# What a *Streptococcus* Peptidase Asks of a Small Binder

## The target and its site

The target is a C39 family peptidase from *Streptococcus*, and the chain used here may be only one domain of it. C39 peptidases are cysteine proteases. The binder is a 71-residue miniprotein: three helices followed by a loose C-terminal tail. Edits to it are tried one after another, each on the best design so far, which we call the baseline.

Every structure and every outcome below comes from computer prediction; nobody has tested any of it at the bench.

Target sequence: YPMPYYNQRDSRWSSKYYGRYTMGDTGCVPTSLSMVFSALTGKTVMPTTVADWLYYNTNEFDRLVPGTRAPGIVKASEAWGLKATNLSSYNSIVSALREGYYILAGVQNNIFVSGGSHEIVLKGYNNGMVHVTDPYTKSLSGWYAMSYLFDTKSTDKDDTVLGLPFFKISHI

Starting binder sequence: MDFDDVTESEIRLVQELVHSETAEEAEAVRQRIISELGLDEEEFDVFYAAVLDVLKRRRAEENGDPPRPYR

Predicted complex (target, then binder):
Amino acid sequence: YPMPYYNQRDSRWSSKYYGRYTMGDTGCVPTSLSMVFSALTGKTVMPTTVADWLYYNTNEFDRLVPGTRAPGIVKASEAWGLKATNLSSYNSIVSALREGYYILAGVQNNIFVSGGSHEIVLKGYNNGMVHVTDPYTKSLSGWYAMSYLFDTKSTDKDDTVLGLPFFKISHI
Amino acid sequence: MDFDDVTESEIRLVQELVHSETAEEAEAVRQRIISELGLDEEEFDVFYAAVLDVLKRRRAEENGDPPRPYR
Repeated sequence: YPMPYYNQRDSRWSSKYYGRYTMGDTGCVPTSLSMVFSALTGKTVMPTTVADWLYYNTNEFDRLVPGTRAPGIVKASEAWGLKATNLSSYNSIVSALREGYYILAGVQNNIFVSGGSHEIVLKGYNNGMVHVTDPYTKSLSGWYAMSYLFDTKSTDKDDTVLGLPFFKISHI
Repeated sequence: MDFDDVTESEIRLVQELVHSETAEEAEAVRQRIISELGLDEEEFDVFYAAVLDVLKRRRAEENGDPPRPYR
């Protein structure tokens, strides 16, 4: 099942509040997860369905911090009957991509984000290039050097509490 | 490479790579860039990052800093 594209700034939910923050401002993780969960389960999973679950069933999204802490990725994946595996090295990330897995990646201070951290979806790999789907700016989606993404990985403590900010999402 | 060295044609090549529809198309564009500029693999990565830094700066100058979504 091909991964659908969802944008966190879609007018259907961009202005929806989770605590003090809006989906459009902080929703990159639940939006990225909704795309991957839809692909892996073969059923439509809307961004607000994932955001609602995180907000009402955990403290990981828009409660402890603005945005989503890395444990939220693991907890949401489990709720959808999936597994999130932290990838602890460049080589493990490349191996997972070569094997056809989806990866959620936390990045900072690069083409996708300035002044904070952001979440993007990685899928597909060829000769050091990886395809990025950006839930915030659709037109930035496309092929990028894996070295560029790895060199700009997030160092935010809430993104790195479980290790490097890269999670393979897979069936159990 | 610094921002002063990046040409408009180099920017267009990188944008073509980014927006390739398939991995095969992306690889073909990447190889063309490597060949035309006489790069090796490591030099390509440095070149690519430099062009992306230029594009990031242009977006910031046009619209202010990029939005700051939280993760």

The site has two halves. One is a strand surface with large side chains, including the target's Met129, Trp143, Tyr144 and Ala145, bordered by Asn126 and Asn127. The binder's helices lie here. The other is a run of loops, target residues 109 to 117, with acidic residues such as Glu119 and Asp159 nearby. The binder's tail, from Pro66 to Arg71, threads through this half.

## Helix 2 and helix 1, against the strands

The first edit is Glu24Trp, in helix 2 of the binder. Glu24 sits at the rim of the interface, with only slight contact to the target's Asn126. The Glu24Trp variant is predicted to keep its affinity, so the baseline stays as it was. The new tryptophan also meets Asn126 only in passing. A likely reason is that a large aromatic ring gains little where there is so little target surface to cover.

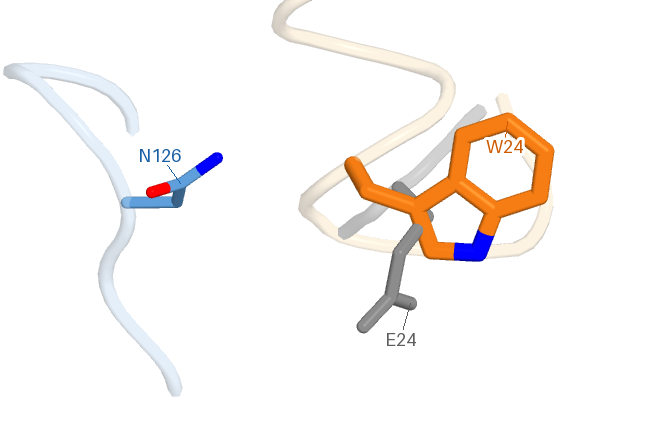
Glu24Trp beside the target's Asn126, with the old side chain in gray, the new one in orange and the target in blue. Dashes in these pictures mark polar contacts in a single prediction; the discussion ignores those that don't recur across predictions.

Next comes Val18Arg, in helix 1. Val18 rests against the target's Gly142 and Tyr144, and its backbone hydrogen-bonds with that of Trp143. Think of Val18Arg as a predicted upgrade to binding, and a plain one; it is carried forward. The backbone bond survives, and the arginine side chain adds hydrogen bonds to Tyr144 and to the backbone of Ser139, Leu140 and Ser141. Probably the long, polar side chain can satisfy polar backbone that valine could not.

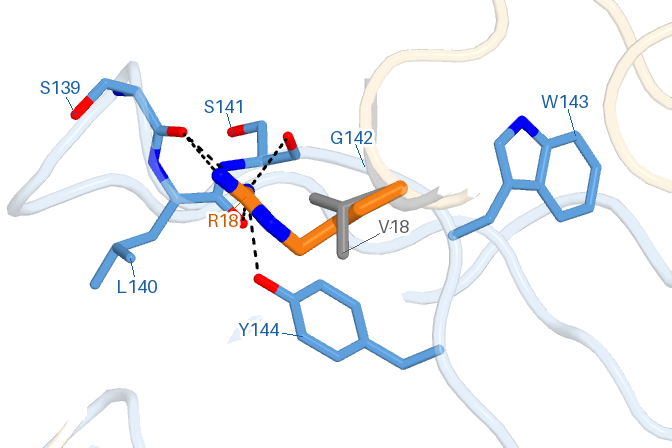
Val18Arg among the target's Ser139, Leu140, Ser141, Gly142, Trp143 and Tyr144.

## Helix 3, from end to middle

Arg59Ile falls near the end of helix 3. In the baseline, Arg59 lies against the target's Leu140. The binder with Arg59Ile is predicted to match the running best, and the baseline is unchanged. Isoleucine makes only light contact with Leu140. Its nonpolar character suits a leucine neighbor, but it is shorter than arginine, and the two effects may roughly cancel.

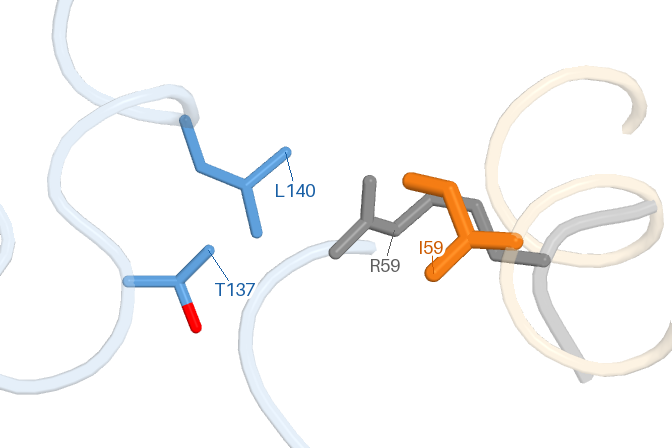
Arg59Ile near the target's Thr137 and Leu140.

Phe44Leu sits at the start of the same helix, where Phe44 packs against the target's Met129. Make this swap, and the predicted outcome for binding is a decline, and a large one. The baseline keeps its phenylalanine. Leu44 has no lasting contact with the target in the model. Leucine is also nonpolar, so the likely loss is the size and flat aromatic face of phenylalanine, which can cover a methionine more fully.

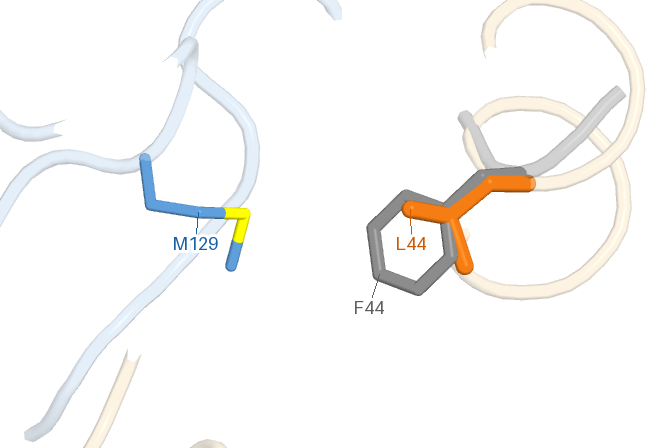
Phe44Leu and the target's Met129.

## The tail, then the middle of helix 2

Pro69Asn moves us to the tail. Pro69 lightly touches the target's Ser114, Gly115 and Gly116. The Pro69Asn variant is predicted to lose affinity, by a plain margin, and is set aside. Asn69 actually gains contacts, with His118 and Tyr136, while Phe44 of the binder loses its hold on Met129. One possible reading is that the new polar side chain comes at a cost its contacts do not repay.

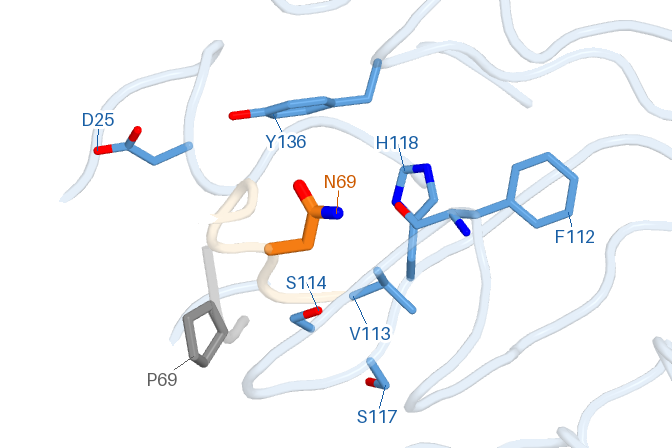
Pro69Asn among target residues including Ser114, Ser117, His118 and Tyr136.

Glu27Ala is in helix 2. Glu27 hydrogen-bonds to the target's Asn127 and packs against it. Think of Glu27Ala as a predicted upgrade to binding, again a plain one, and it joins the baseline. Ala27 packs on Asn126 instead, and nearby Ala26 now reaches Met129. Phe44 and Tyr48 both lose contact with Met129 in this model, so not every change is a gain. Perhaps a small nonpolar residue lets the helix sit well without having to bury a charge.

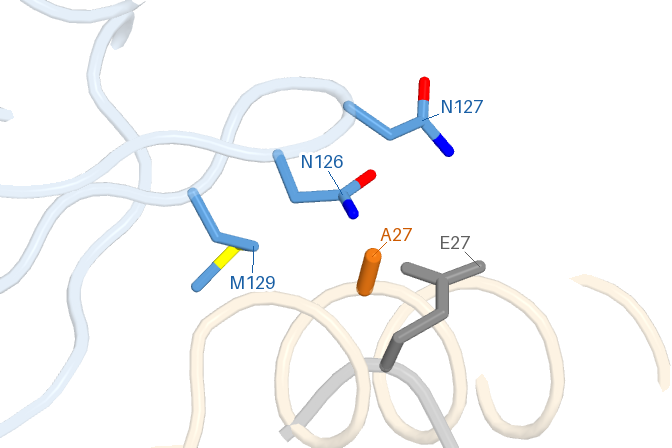
Glu27Ala with the target's Asn126, Asn127 and Met129.

Arg30Leu lies one helical turn further along. Arg30 packs on the target's Met129. The binder with Arg30Leu is predicted to match the running best, so the arginine stays. Leu30 covers the same methionine. That fits simple chemistry: the carbon chain of arginine and the side chain of leucine can both offer nonpolar surface to Met129.

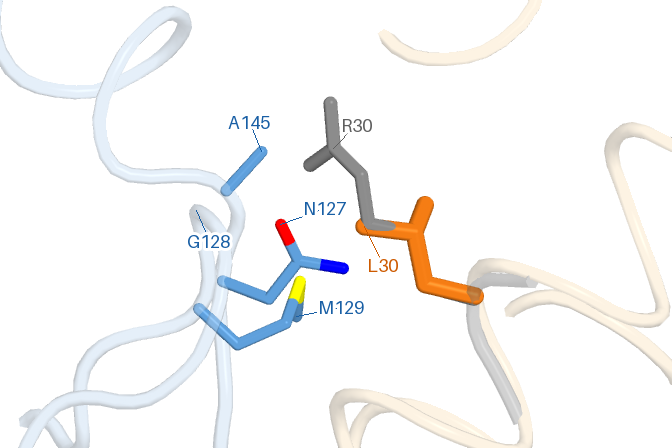
Arg30Leu near the target's Asn127, Gly128, Met129 and Ala145.

## Helix 1 with helix 3, and the loop between helices 1 and 2

Two edits now arrive together: Leu17Ile in helix 1 and Leu52Ala in helix 3. Leu17 packs on the target's Met129, and Leu52 on Ile111, Tyr144 and Tyr148. Make both swaps, and the predicted outcome for binding is no change; neither is kept. Ile17 holds Met129 and adds Trp143, while Ala52 keeps only Tyr148. Arg18 also gives up two of its hydrogen bonds. Contacts gained by one residue may offset those lost by another, but the pair cannot show how much each edit matters.

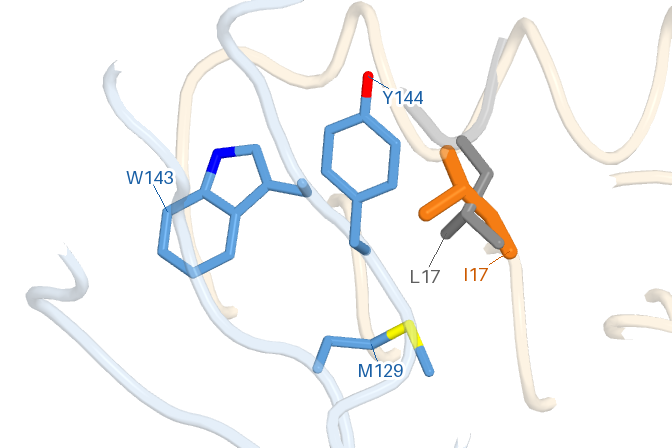
Leu17Ile beside the target's Met129, Trp143 and Tyr144.

Thr22Ser is in the loop between helices 1 and 2, where Thr22 just grazes the target's Trp143. The Thr22Ser variant is predicted to keep its affinity, and the baseline stands. Ser22 grazes the same tryptophan. The two side chains differ by a single methyl group, and so slight a contact probably has little to lose.

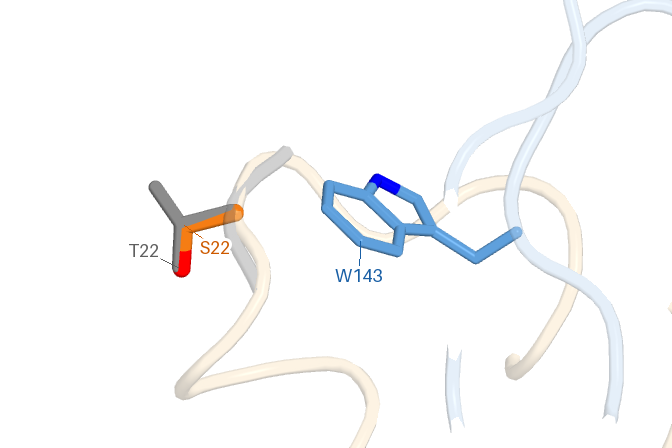
Thr22Ser and the target's Trp143.

## The far end of the tail

Tyr70His changes the next-to-last residue. Tyr70 hydrogen-bonds to the target's Gln8, packs on Asp25, Thr26 and Cys28, and pairs backbone to backbone with Ser117. Think of Tyr70His as a predicted neutral edit for binding; tyrosine remains. His70 keeps only the packing on Thr26. The contacts don't explain how so much can go at no predicted cost, though they may simply count for little at the end of a tail.

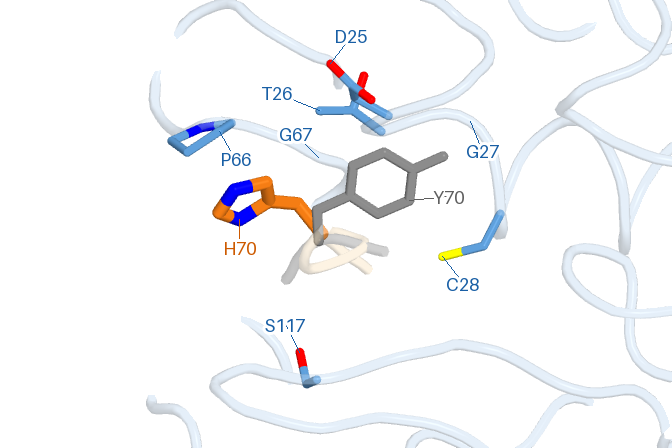
Tyr70His among target residues including Asp25, Thr26, Cys28, Pro66 and Ser117.

Arg71Ile alters the last residue. Arg71 forms salt bridges with the target's Asp156 and Asp158, lies close to the like-charged Lys157, and shares a backbone hydrogen bond with Ser117. The binder with Arg71Ile is predicted to match the running best, and the arginine is retained. Ile71 keeps the backbone bond and packs on Cys28. The lysine's repulsion may have offset part of what the salt bridges offered, leaving little to lose.

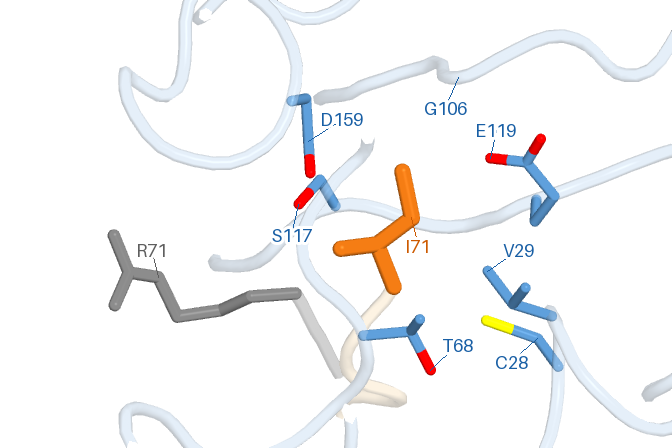
Arg71Ile near target residues including Cys28, Thr68, Ser117, Glu119 and Asp159.

## Helices 1 and 2 again, then the tail's entry

Leu17Met and Glu24Ser are made together. Leu17 packs on the target's Met129, and Glu24 has slight contact with Asn126. Make both swaps, and the predicted outcome for binding is no change, so neither is adopted. Met17 still packs on Met129, as one flexible nonpolar side chain can do for another, and Ser24 gains a hydrogen bond to Asn126. That bond brings no visible benefit here, although the pairing means a small effect could be hidden.

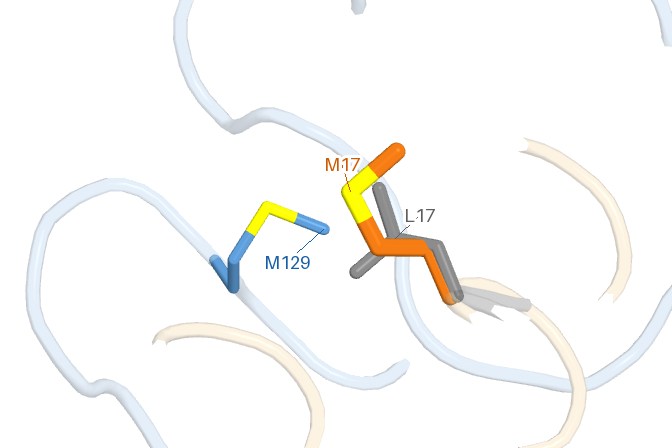
Leu17Met and the target's Met129.

Arg68His returns to the tail. Arg68 has glancing contacts with the target's Asp25, Ser114 and Tyr136. The Arg68His variant is predicted to keep its affinity, and the baseline does not move. His68 packs on Gly115 and its side chain hydrogen-bonds to the backbone of Gly116. Both residues are polar, so one set of modest contacts may simply replace another.

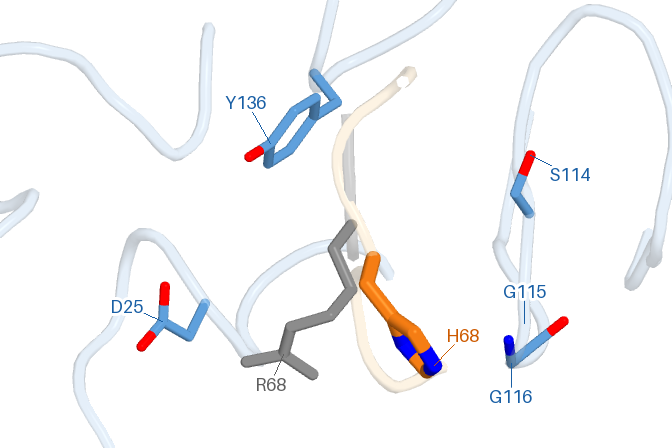
Arg68His among the target's Asp25, Ser114, Gly115, Gly116 and Tyr136.

Pro67Thr is one residue earlier. Pro67 packs on the target's Tyr136. Think of Pro67Thr as a predicted neutral edit for binding; proline stays. Thr67 packs on Ser114 instead, and Arg18, far along the chain, picks up a hydrogen bond to the backbone of Leu140. Both side chains are small, and trading one small contact for another plausibly changes little.

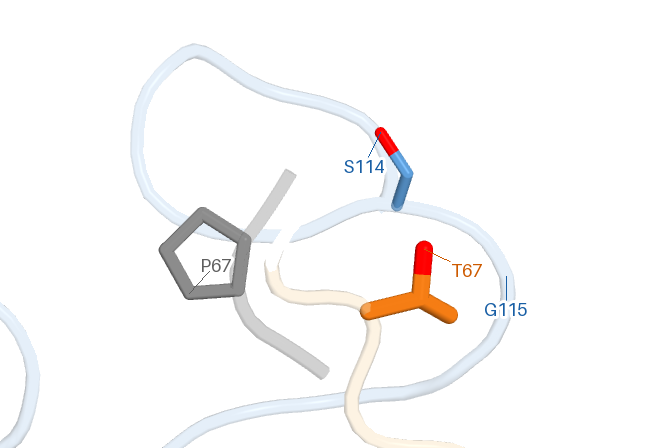
Pro67Thr near the target's Ser114 and Gly115, with the old binder laid onto the new pose.

## Helices 2 and 3 together, and the tail once more

Ala26Asn in helix 2 and Leu52Tyr in helix 3 are made as a pair. Ala26 packs on the target's Met129 and Trp143; Leu52 packs on Ile111, Tyr144 and Tyr148. The binder with both swaps is predicted to underperform the running best by a wide margin, and both are dropped. Yet both new residues touch the same target residues as before. Contacts alone therefore don't explain the fall. Crowding from the larger side chains is one possibility, but the pair does not reveal which edit is responsible.

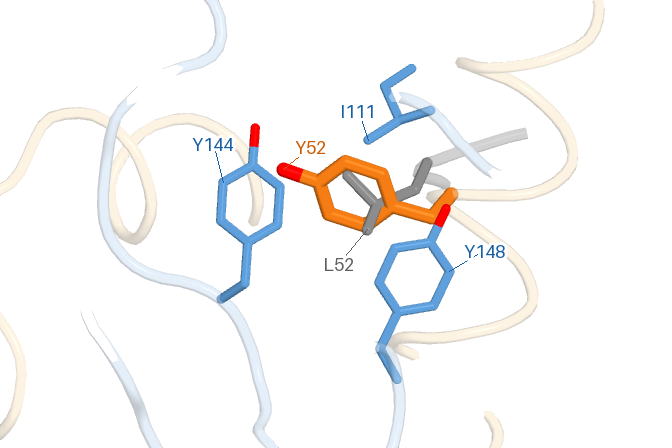
Leu52Tyr with the target's Ile111, Tyr144 and Tyr148.

Tyr70Phe revisits the tail, where Tyr70 has the same contacts as before: Gln8, Asp25, Thr26, Cys28 and the backbone of Ser117. Make this swap, and the predicted outcome for binding is no change; tyrosine stays. Phe70 packs on Thr26 and Pro66, without the hydrogen bonds to Gln8 and Ser117. The ring's nonpolar contacts may make up for them, though His70 fared equally well with fewer.

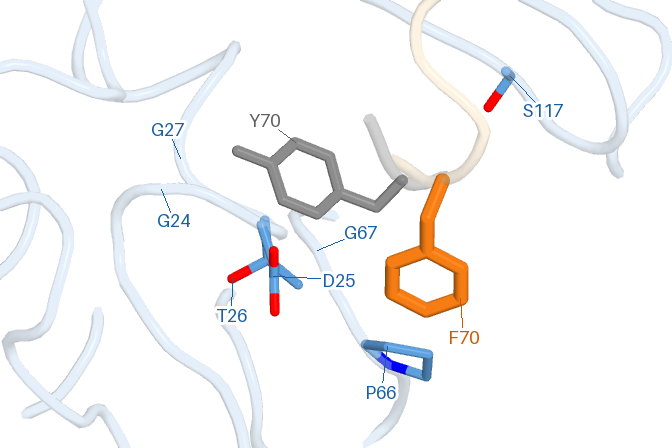
Tyr70Phe among target residues including Asp25, Thr26, Pro66 and Ser117.

Tyr48Phe in helix 3 and Pro69Gly in the tail come together. Tyr48 packs on the target's Tyr144, Ala145 and Tyr148 and hydrogen-bonds to the backbone of Ala145. Pro69 barely meets Asp25 and Ser117. The double variant is predicted to gain affinity, by a plain margin, and both edits are carried forward. Phe48 keeps all the packing but loses the hydrogen bond, while Gly69 forms backbone hydrogen bonds with Gly115 and Ser117. Glycine's lack of a side chain may let the tail lie closer, but the two edits are not separated.

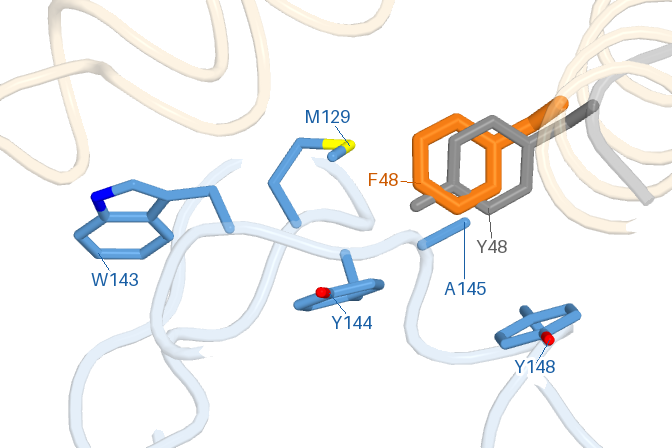
Tyr48Phe against target residues including Trp143, Tyr144, Ala145 and Tyr148.

## The best design

The overall best is this double variant, which carries Val18Arg, Glu27Ala, Tyr48Phe and Pro69Gly. It is predicted to bind far better than the starting design, and the model is confident in its interface.

Final binder sequence: MDFDDVTESEIRLVQELRHSETAEEAAAVRQRIISELGLDEEEFDVFFAAVLDVLKRRRAEENGDPPRGYR

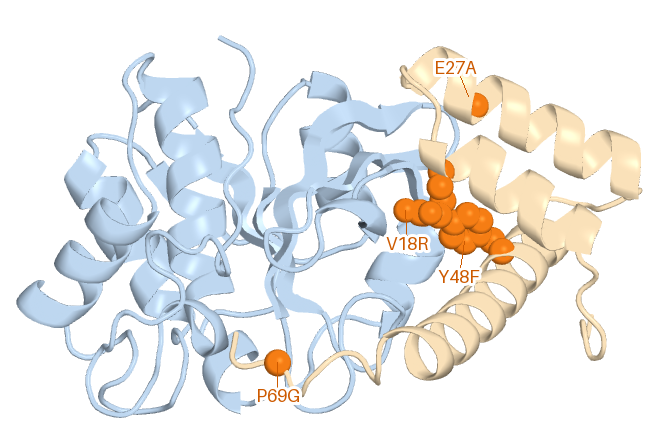
The whole final complex, with the target in pale blue, the binder in pale orange and the side chains that differ from the start as orange spheres.

## What this target wants from a binder

The predictions favor a binder whose helices cover the target's Met129, Trp143, Tyr144 and Tyr148 with mostly nonpolar side chains, while its tail follows the loop around Gly115 and Ser117.

Position 18 favors a long, polar, positively charged side chain that can reach the backbone of target residues 139 to 141. Position 27 favors a small nonpolar residue over a charged one. Position 44 favors phenylalanine; leucine is the swap to avoid, even though the modelled contact with Met129 comes and goes. At position 48 an aromatic ring suits the site, and its hydroxyl seems dispensable. At position 69 glycine looks promising and asparagine does not. Those views of Phe48 and Gly69 rest on one joint result, so they are tentative.

Position 17 seems content with leucine, isoleucine or methionine, though the last two were tried only alongside other edits. Position 30 accepts arginine or leucine over Met129. Positions 22, 24, 59, 67, 68, 70 and 71 tolerate the swaps tried, so they look like poor places to seek large gains.

Finally, avoid combining asparagine at 26 with tyrosine at 52. Which one does the harm is unknown, and the case is a useful reminder that keeping the same contacts does not guarantee keeping the predicted affinity.